Researcher: The target is a regulatory GntR family protein from Pedobacter.

Target sequence: MNNLDNEIESKREPELPIYRKLALSLATDIKAGMYKIGALIPSIGESSKLHGLSIPTIAAAYDLLKKHGIIGLNVSNRYAVKSKNLERFLAEELKMTRQARSQSK

Starting minibinder sequence: MDNRVRNFVYDIIGEGYAEIGDEELSREEFEEMTRRMKRRLIRKARESGRFTDQQIEEMVALLDEIMAQQ

This is the structural model for those sequences.
């Protein structure tokens, strides 16, 4: 098959839901050293104000990070960094990106 | 409100929102999702044995308030 006529291509990656973008951003900040292991991150209410995003959107982002073991509730019931090991999380995001591109046919 | 109570509500909401991903919901579908979240909230809070009936009532009220703002 000759693809010479397929120069009309989008160079932009498929858009992730807002909550996944936020989760990725926070995970990136953790990996870059903005938060050390055990450090408190903003509460869901504080993050809602900081980002201008709804409580449910922040809650979904925090749920995603918690399920990957990146953050969790400490003994004071505050969210804190649990792990800087992001390989599993990044692999899942790559998988989602590949699925989106495959389905765009 | 106790942080444990608030965080329990937030966990239920986050799980529910993650399940819809990027789906667009009609008003009726959104209301159904909210009802499912409320039933799940009450069931899990009771099963945990960690909360009083008054605290569960506070959870339901908070869930309703948050979802009404959407």
């Amino acid at each position: 098959m000759n693809n010479l006529d397929n120069e009309i291509e989008s160079k932009r990656e498929p858009e992730l839901p807002i909550y996944r973008k936020l989760a990725l951003s926070l995970a990136t900040d953790i990996k870059a050293g903005m938060y050390k292991i055990g450090a408190l991150i903003p509460s869901i209410g504080e993050s809602s104000k900081l980002h201008g995003l709804s409580i449910p959107t922040i809650a979904a982002a925090y749920d995603l990070l918690k399920k990957h073991g990146i953050i969790g509730l400490n003994v004071s019931n505050r969210y804190a960094v649990k792990s800087k090991n992001l390989e599993r999380f990044l692999a899942e995001e790559l998988k989602m990106t590949r699925q989106a591109r495959s389905q765009s046919k | 409100m106790d942080n444990r109570v608030r965080n329990f509500v937030y966990d239920i909401i986050g799980e529910g929102y993650a399940e819809i991903g990027d789906e667009e919901l009609s008003r009726e579908e959104f209301e159904e999702m909210t009802r499912r979240m409320k039933r799940r909230l009450i069931r899990k809070a009771r099963e945990s044995g960690r909360f009083t009936d008054q605290q569960i009532e506070e959870m339901v009220a908070l869930l309703d308030e948050i979802m009404a703002q959407q």

Modeller: Every structure and binding outcome here is a prediction, with nothing measured.

Researcher: What does Asn3Lys do in the binder's first helix?

Modeller: It is predicted to diminish binding. Asn3 only grazes target Ser76 and Asn77, yet with lysine the binder has no reliable placement. Such light contacts don't explain the loss.

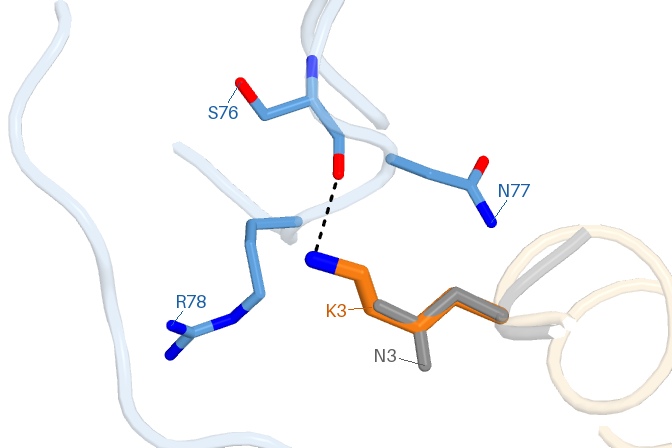
Asn3Lys near target Ser76, Asn77 and Arg78, with the old side chain gray, the new one orange and target residues blue. These views use one predicted model apiece and draw its polar contacts as dashes; the text goes by what most predictions agree on, which may be fewer bonds.

Researcher: And Glu15Asp, further along that helix?

Modeller: Predicted binding diminishes sharply. Glu15 sits near the similarly charged target Asp63, and with aspartate no dependable pose emerges. Aspartate keeps the negative charge and suits helices less well, which may be the cost.

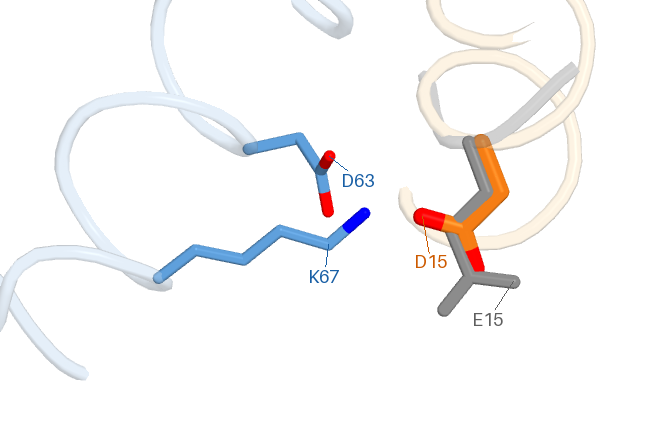
Glu15Asp overlaid on the earlier pose, with target Asp63 and Lys67.

Researcher: What about Asp11Trp, in the same helix?

Modeller: This is predicted to boost binding and becomes the baseline. Asp11's salt bridge to target Lys66 and hydrogen bond to target Tyr79 give way to a tryptophan that just brushes target Asp63. The benefit may lie elsewhere: binder Glu15 gains a salt bridge to target Lys67, while binder Asp22 now rests against target Ile18 and hydrogen-bonds to its backbone.

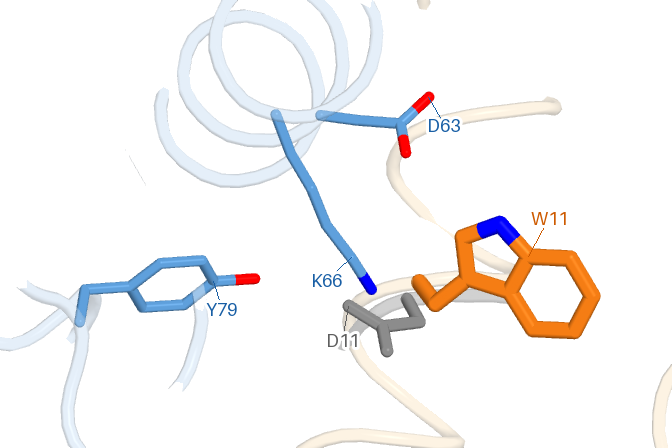
Asp11Trp with target Asp63, Lys66 and Tyr79.

Researcher: How does the loop substitution Arg50Lys fare?

Modeller: It boosts predicted binding and is carried forward. Neither side chain has a lasting contact with the target. Binder Arg4 newly settles against target Asn77, so the effect is probably indirect.

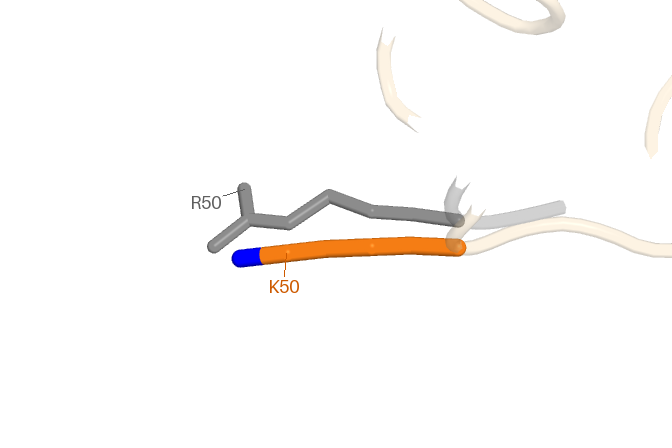
Arg50Lys in the binder.

Researcher: Suppose Trp11Asp restores the aspartate, alongside Glu15Pro.

Modeller: A boost in binding is predicted, making this candidate the baseline. Asp11 recovers its salt bridge to target Lys66, replacing tryptophan's faint contact. Pro15 lies against target Asp63, where glutamate brought a like charge. Relieving that repulsion plausibly outweighs proline's usual cost in a helix, though neither substitution can be credited alone.

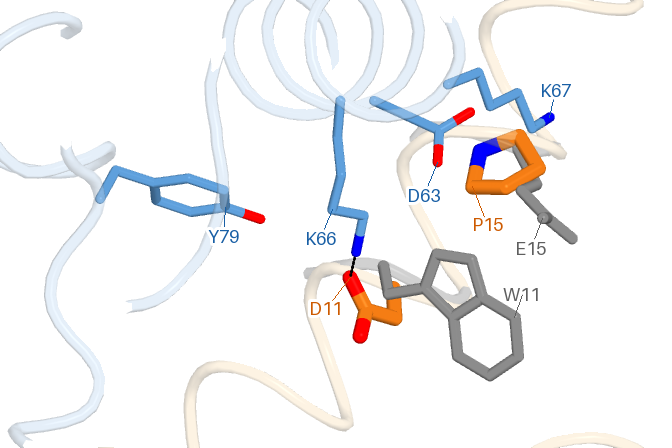
Glu15Pro and Trp11Asp with target Asp63, Lys66, Lys67 and Tyr79.

Researcher: What of Asp11Val with Ala18Tyr, both in the first helix?

Modeller: Together they are predicted to diminish binding greatly, leaving the pose uncertain. Valine cannot form the bridge to target Lys66, and tyrosine may be too large where Ala18 meets target Tyr19. Tryptophan did without that bridge, so its loss may not be the whole explanation.

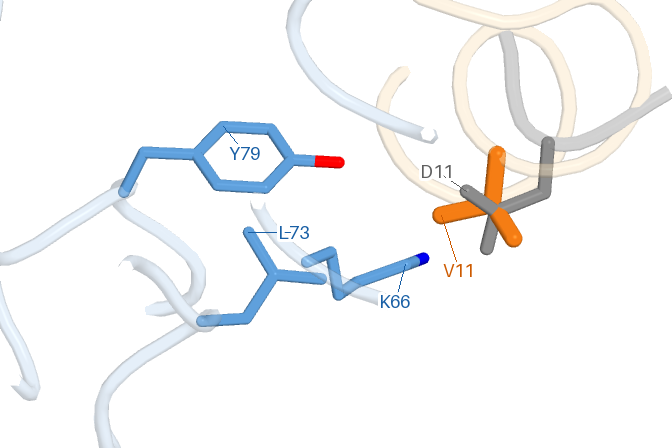
Asp11Val overlaid on the earlier pose, with target Lys66, Leu73 and Tyr79.

Researcher: And Gly16Glu in the first helix with Leu62Phe in the third?

Modeller: The pair is predicted to boost binding, and both join the baseline. Neither position steadily touches the target before or after, so contacts offer no explanation. Glutamate favors helices more than glycine, and phenylalanine might fill out the binder's own fold.

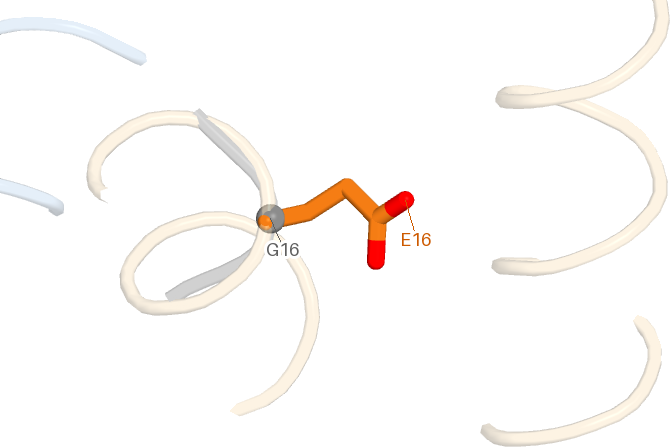
Gly16Glu in the binder.

Researcher: What happens with Tyr10Ser and Ile66Phe, in those same helices?

Modeller: Binding is expected to diminish steeply. In the baseline, Tyr10 covers target Ile44 and Ile55, while binder Ile66 meets target Ile55 and Pro56. The candidate has no trustworthy pose. Serine may leave this hydrophobic patch bare, or phenylalanine may crowd it.

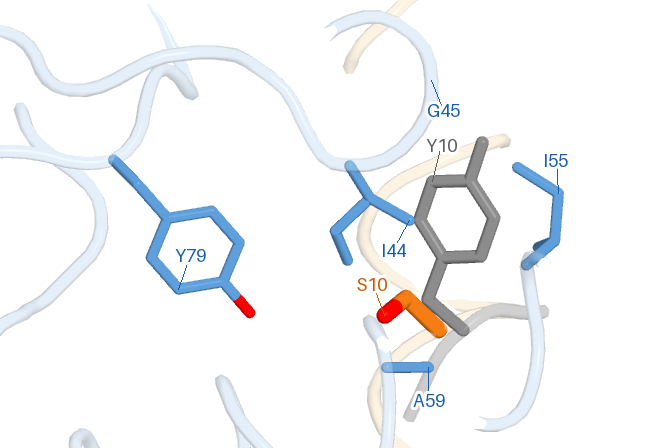
Tyr10Ser overlaid on the earlier pose, with target Ile44 and Ile55.

Researcher: Does Asn3Asp change anything?

Modeller: Predicted binding stays about level, so the baseline keeps asparagine. Asn3 skims target Ser76, Asn77 and Arg78, and aspartate skims the first two. Its similar shape seems tolerated, and its charge gains no salt bridge.

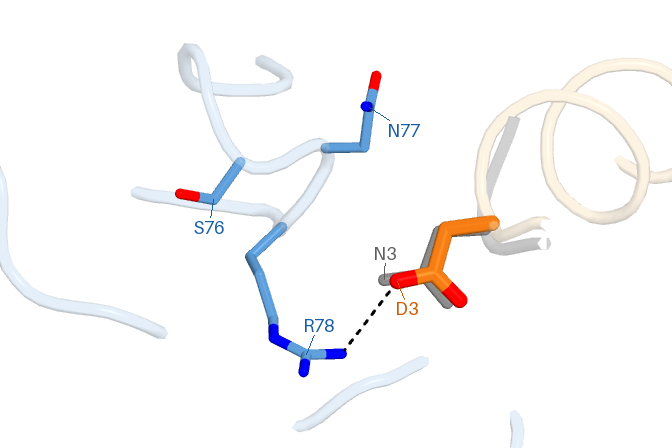
Asn3Asp with target Ser76, Asn77 and Arg78.

Researcher: How about Pro15Lys with Tyr17Val, in the first helix?

Modeller: They strongly diminish predicted binding. Lysine hardly reaches target Asp63, which proline sat against. Valine keeps Tyr17's contact with target Pro56 and adds target Ala60, but binder Asp22 loses its packing and backbone hydrogen bond with target Ile18. That more distant loss may outweigh the local gain.

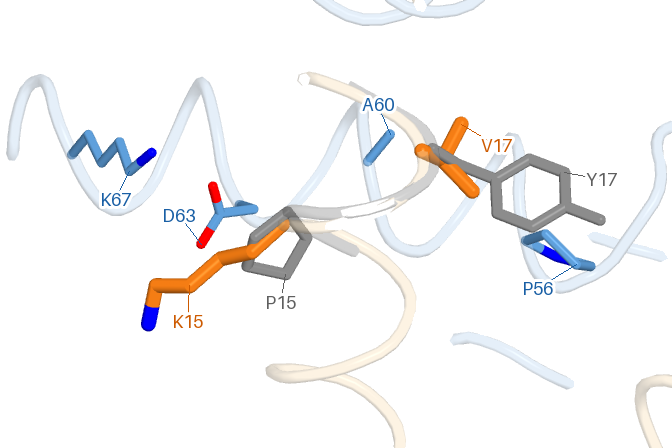
Tyr17Val and Pro15Lys with target Pro56, Ala60, Asp63 and Lys67.

Researcher: And Asn3Phe with Asp11Glu?

Modeller: This candidate is predicted to diminish binding. Phenylalanine turns a glancing contact with target Arg78 into a firmer one, and glutamate preserves the salt bridge to target Lys66. The contacts don't account for the decline.

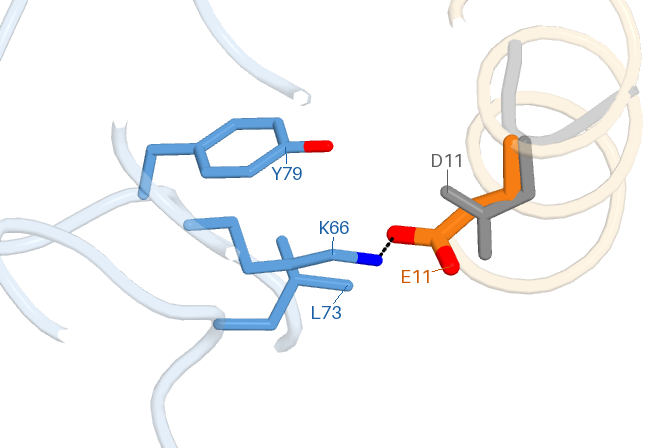
Asp11Glu with target Lys66, Leu73 and Tyr79.

Researcher: What does Asp22Glu do in the loop after the first helix?

Modeller: Modelled binding diminishes. Glutamate retains the contact with target Pro17 and the hydrogen bond to target Ile18's backbone, but no longer nestles against Ile18. With charge unchanged, aspartate's shorter reach appears to fit better.

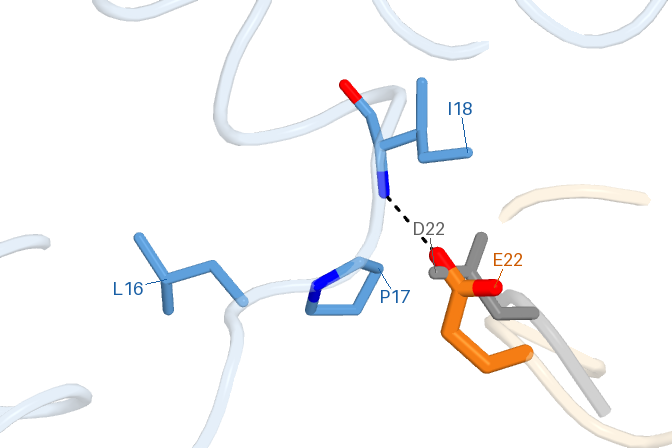
Asp22Glu with target Leu16, Pro17 and Ile18.

Researcher: What if the first helix takes Arg4Lys and Tyr10Lys?

Modeller: That is predicted to diminish binding severely. Arg4 leans on target Asn77 and Tyr10 on target Ile44 and Ile55, whereas the candidate cannot be placed with confidence. A charged lysine is probably a poor replacement for a ring over two isoleucines, though its share isn't isolated.

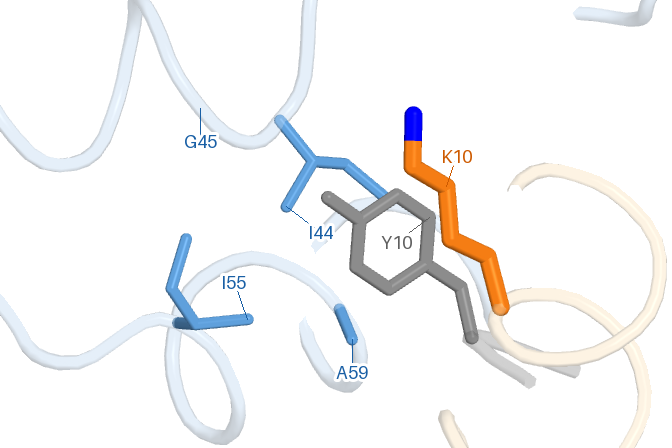
Tyr10Lys overlaid on the earlier pose, with target Ile44 and Ile55.

Researcher: And Ala18Phe by itself?

Modeller: Expected binding is greatly diminished. Alanine tucks against target Tyr19, and with phenylalanine no convincing pose remains. This suggests too little room for a rigid aromatic ring, consistent with the candidate carrying Ala18Tyr.

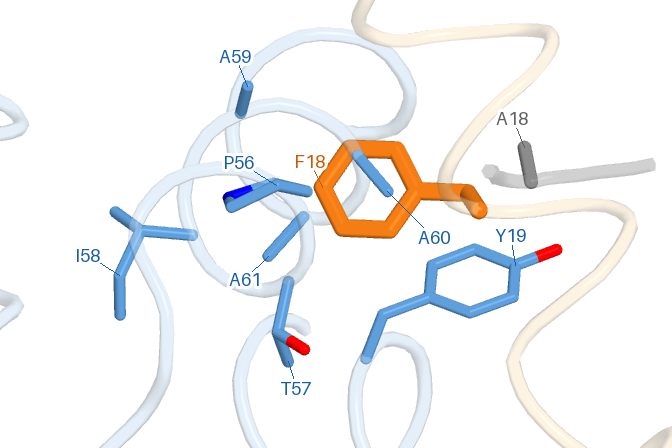
Ala18Phe overlaid on the earlier pose, with target Tyr19, Pro56 and Ala60.

Researcher: How does Arg4Lys do alongside Asp22Gly?

Modeller: The combination markedly diminishes predicted binding. Lys4 only brushes target Asn77, where arginine sat firmly. Gly22 keeps a trace of contact with target Pro17 and loses both interactions with target Ile18. Both ends of the helix seem to loosen their hold.

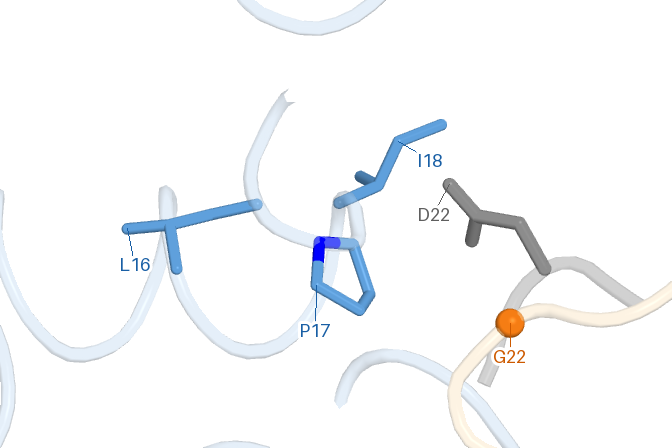
Asp22Gly with target Leu16, Pro17 and Ile18.

Researcher: What about Asp22Asn with Gln70Ala, at the binder's tail?

Modeller: Binding is predicted to diminish heavily, and the pose becomes unreliable. Asparagine removes the charge beside target Pro17 and Ile18, perhaps weakening the backbone hydrogen bond. Alanine shortens a side chain that rested on target Pro56. Either could contribute.

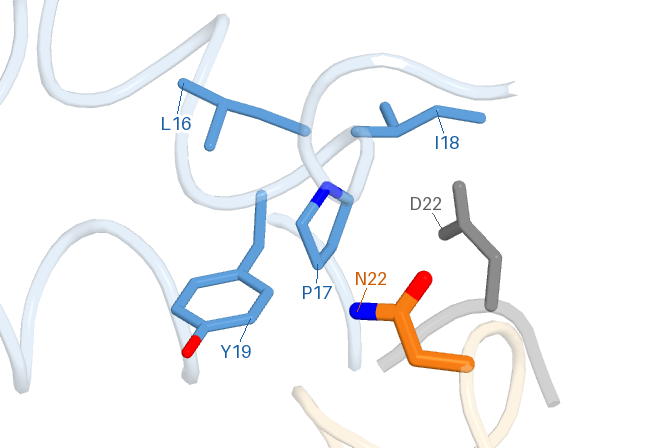
Asp22Asn overlaid on the earlier pose, with target Pro17, Ile18 and Tyr19.

Researcher: And Gly14Leu, within the first helix?

Modeller: It is predicted to diminish binding sharply. Glycine lightly touches target Ala59, Ala60 and Asp63, and leucine leaves no credible pose. The binder and target helices probably approach too closely here to admit a large side chain.

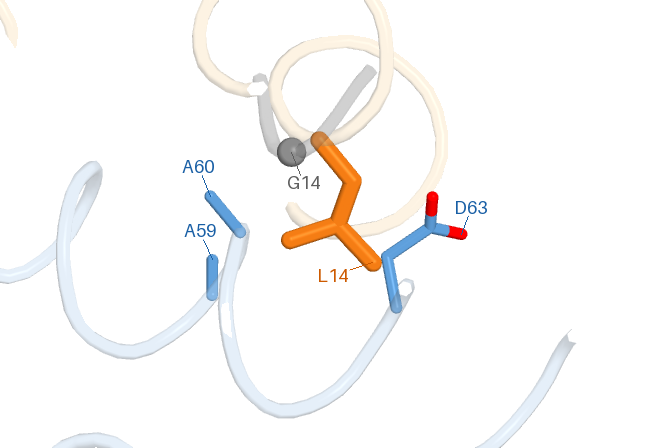
Gly14Leu with target Ala59, Ala60 and Asp63.

Researcher: What follows from Ile13Phe in that helix, plus Asp22Trp?

Modeller: Computed binding diminishes greatly, and the pose shifts. Phe13 keeps isoleucine's contact with target Pro56 and adds target Ala59, while Trp22 leaves target Pro17 and Ile18 for Pro56. Binder Glu19 gains a hydrogen bond to target Tyr19, but binder Pro15 and Tyr17 part from target Asp63 and Pro56, respectively. The added bulk may force a poorer fit.

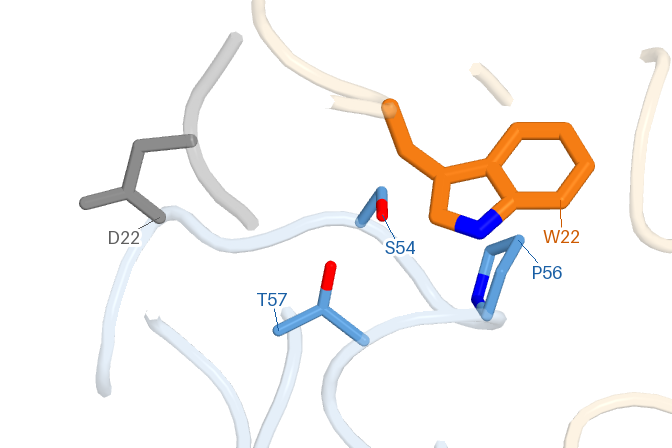
Asp22Trp with target Ser54, Pro56 and Thr57, the old binder overlaid on the new pose.

Researcher: And Ala18Gln with Asp22Pro?

Modeller: These are predicted to diminish binding. Gln18 stays against target Tyr19, adds target Ala60, and hydrogen-bonds to Ala60's backbone and to target Asp63 and Lys67. A flexible side chain apparently fits there. Pro22, however, loses the hold on target Pro17 and Ile18, which may cost more than glutamine adds.

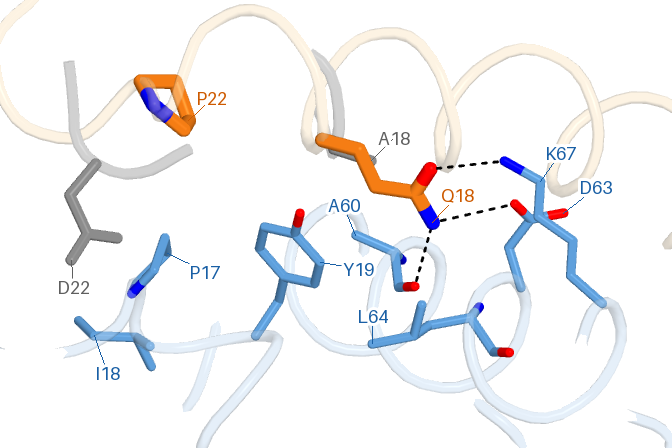
Ala18Gln and Asp22Pro with target Pro17, Ile18, Tyr19, Ala60, Asp63 and Lys67.

Researcher: Which design is best overall?

Modeller: The baseline carrying Glu15Pro, Gly16Glu, Arg50Lys and Leu62Phe. Its interface is confidently modelled, and it is predicted to bind far better than the start.

Final sequence: MDNRVRNFVYDIIGPEYAEIGDEELSREEFEEMTRRMKRRLIRKARESGKFTDQQIEEMVAFLDEIMAQQ

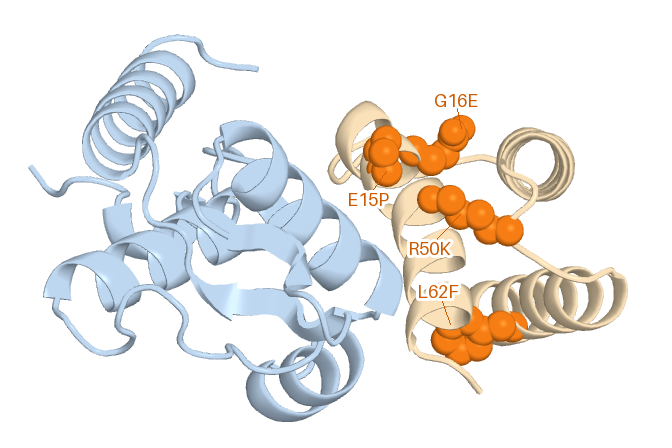
The final complex, with the target pale blue, the binder pale orange and side chains differing from the start as orange spheres.

Researcher: So what does this target want from a binder?

Modeller: The predictions favor hydrophobic cover for target Ile44, Ile55 and Pro56, supplied by binder Tyr10, Ile13, Tyr17 and Ile66, with Gln70 alongside. At one end, binder Arg4 and Asn7 engage target Asn77, and Asn7 also meets target Leu73. At the other, a short acidic Asp22 holds target Pro17 and Ile18, and every candidate replacing it has weaker predicted binding.

Between them, the favored binder has tiny Gly14, uncharged Pro15 opposite target Asp63, and small Ala18 against target Tyr19. Its Asp11 pairs with target Lys66, although tryptophan also serves in an earlier baseline. The predictions argue against bulk at binder position 14, aspartate at 15 and aromatic rings at 18, and, from paired substitutions only, against giving up the ring at 10.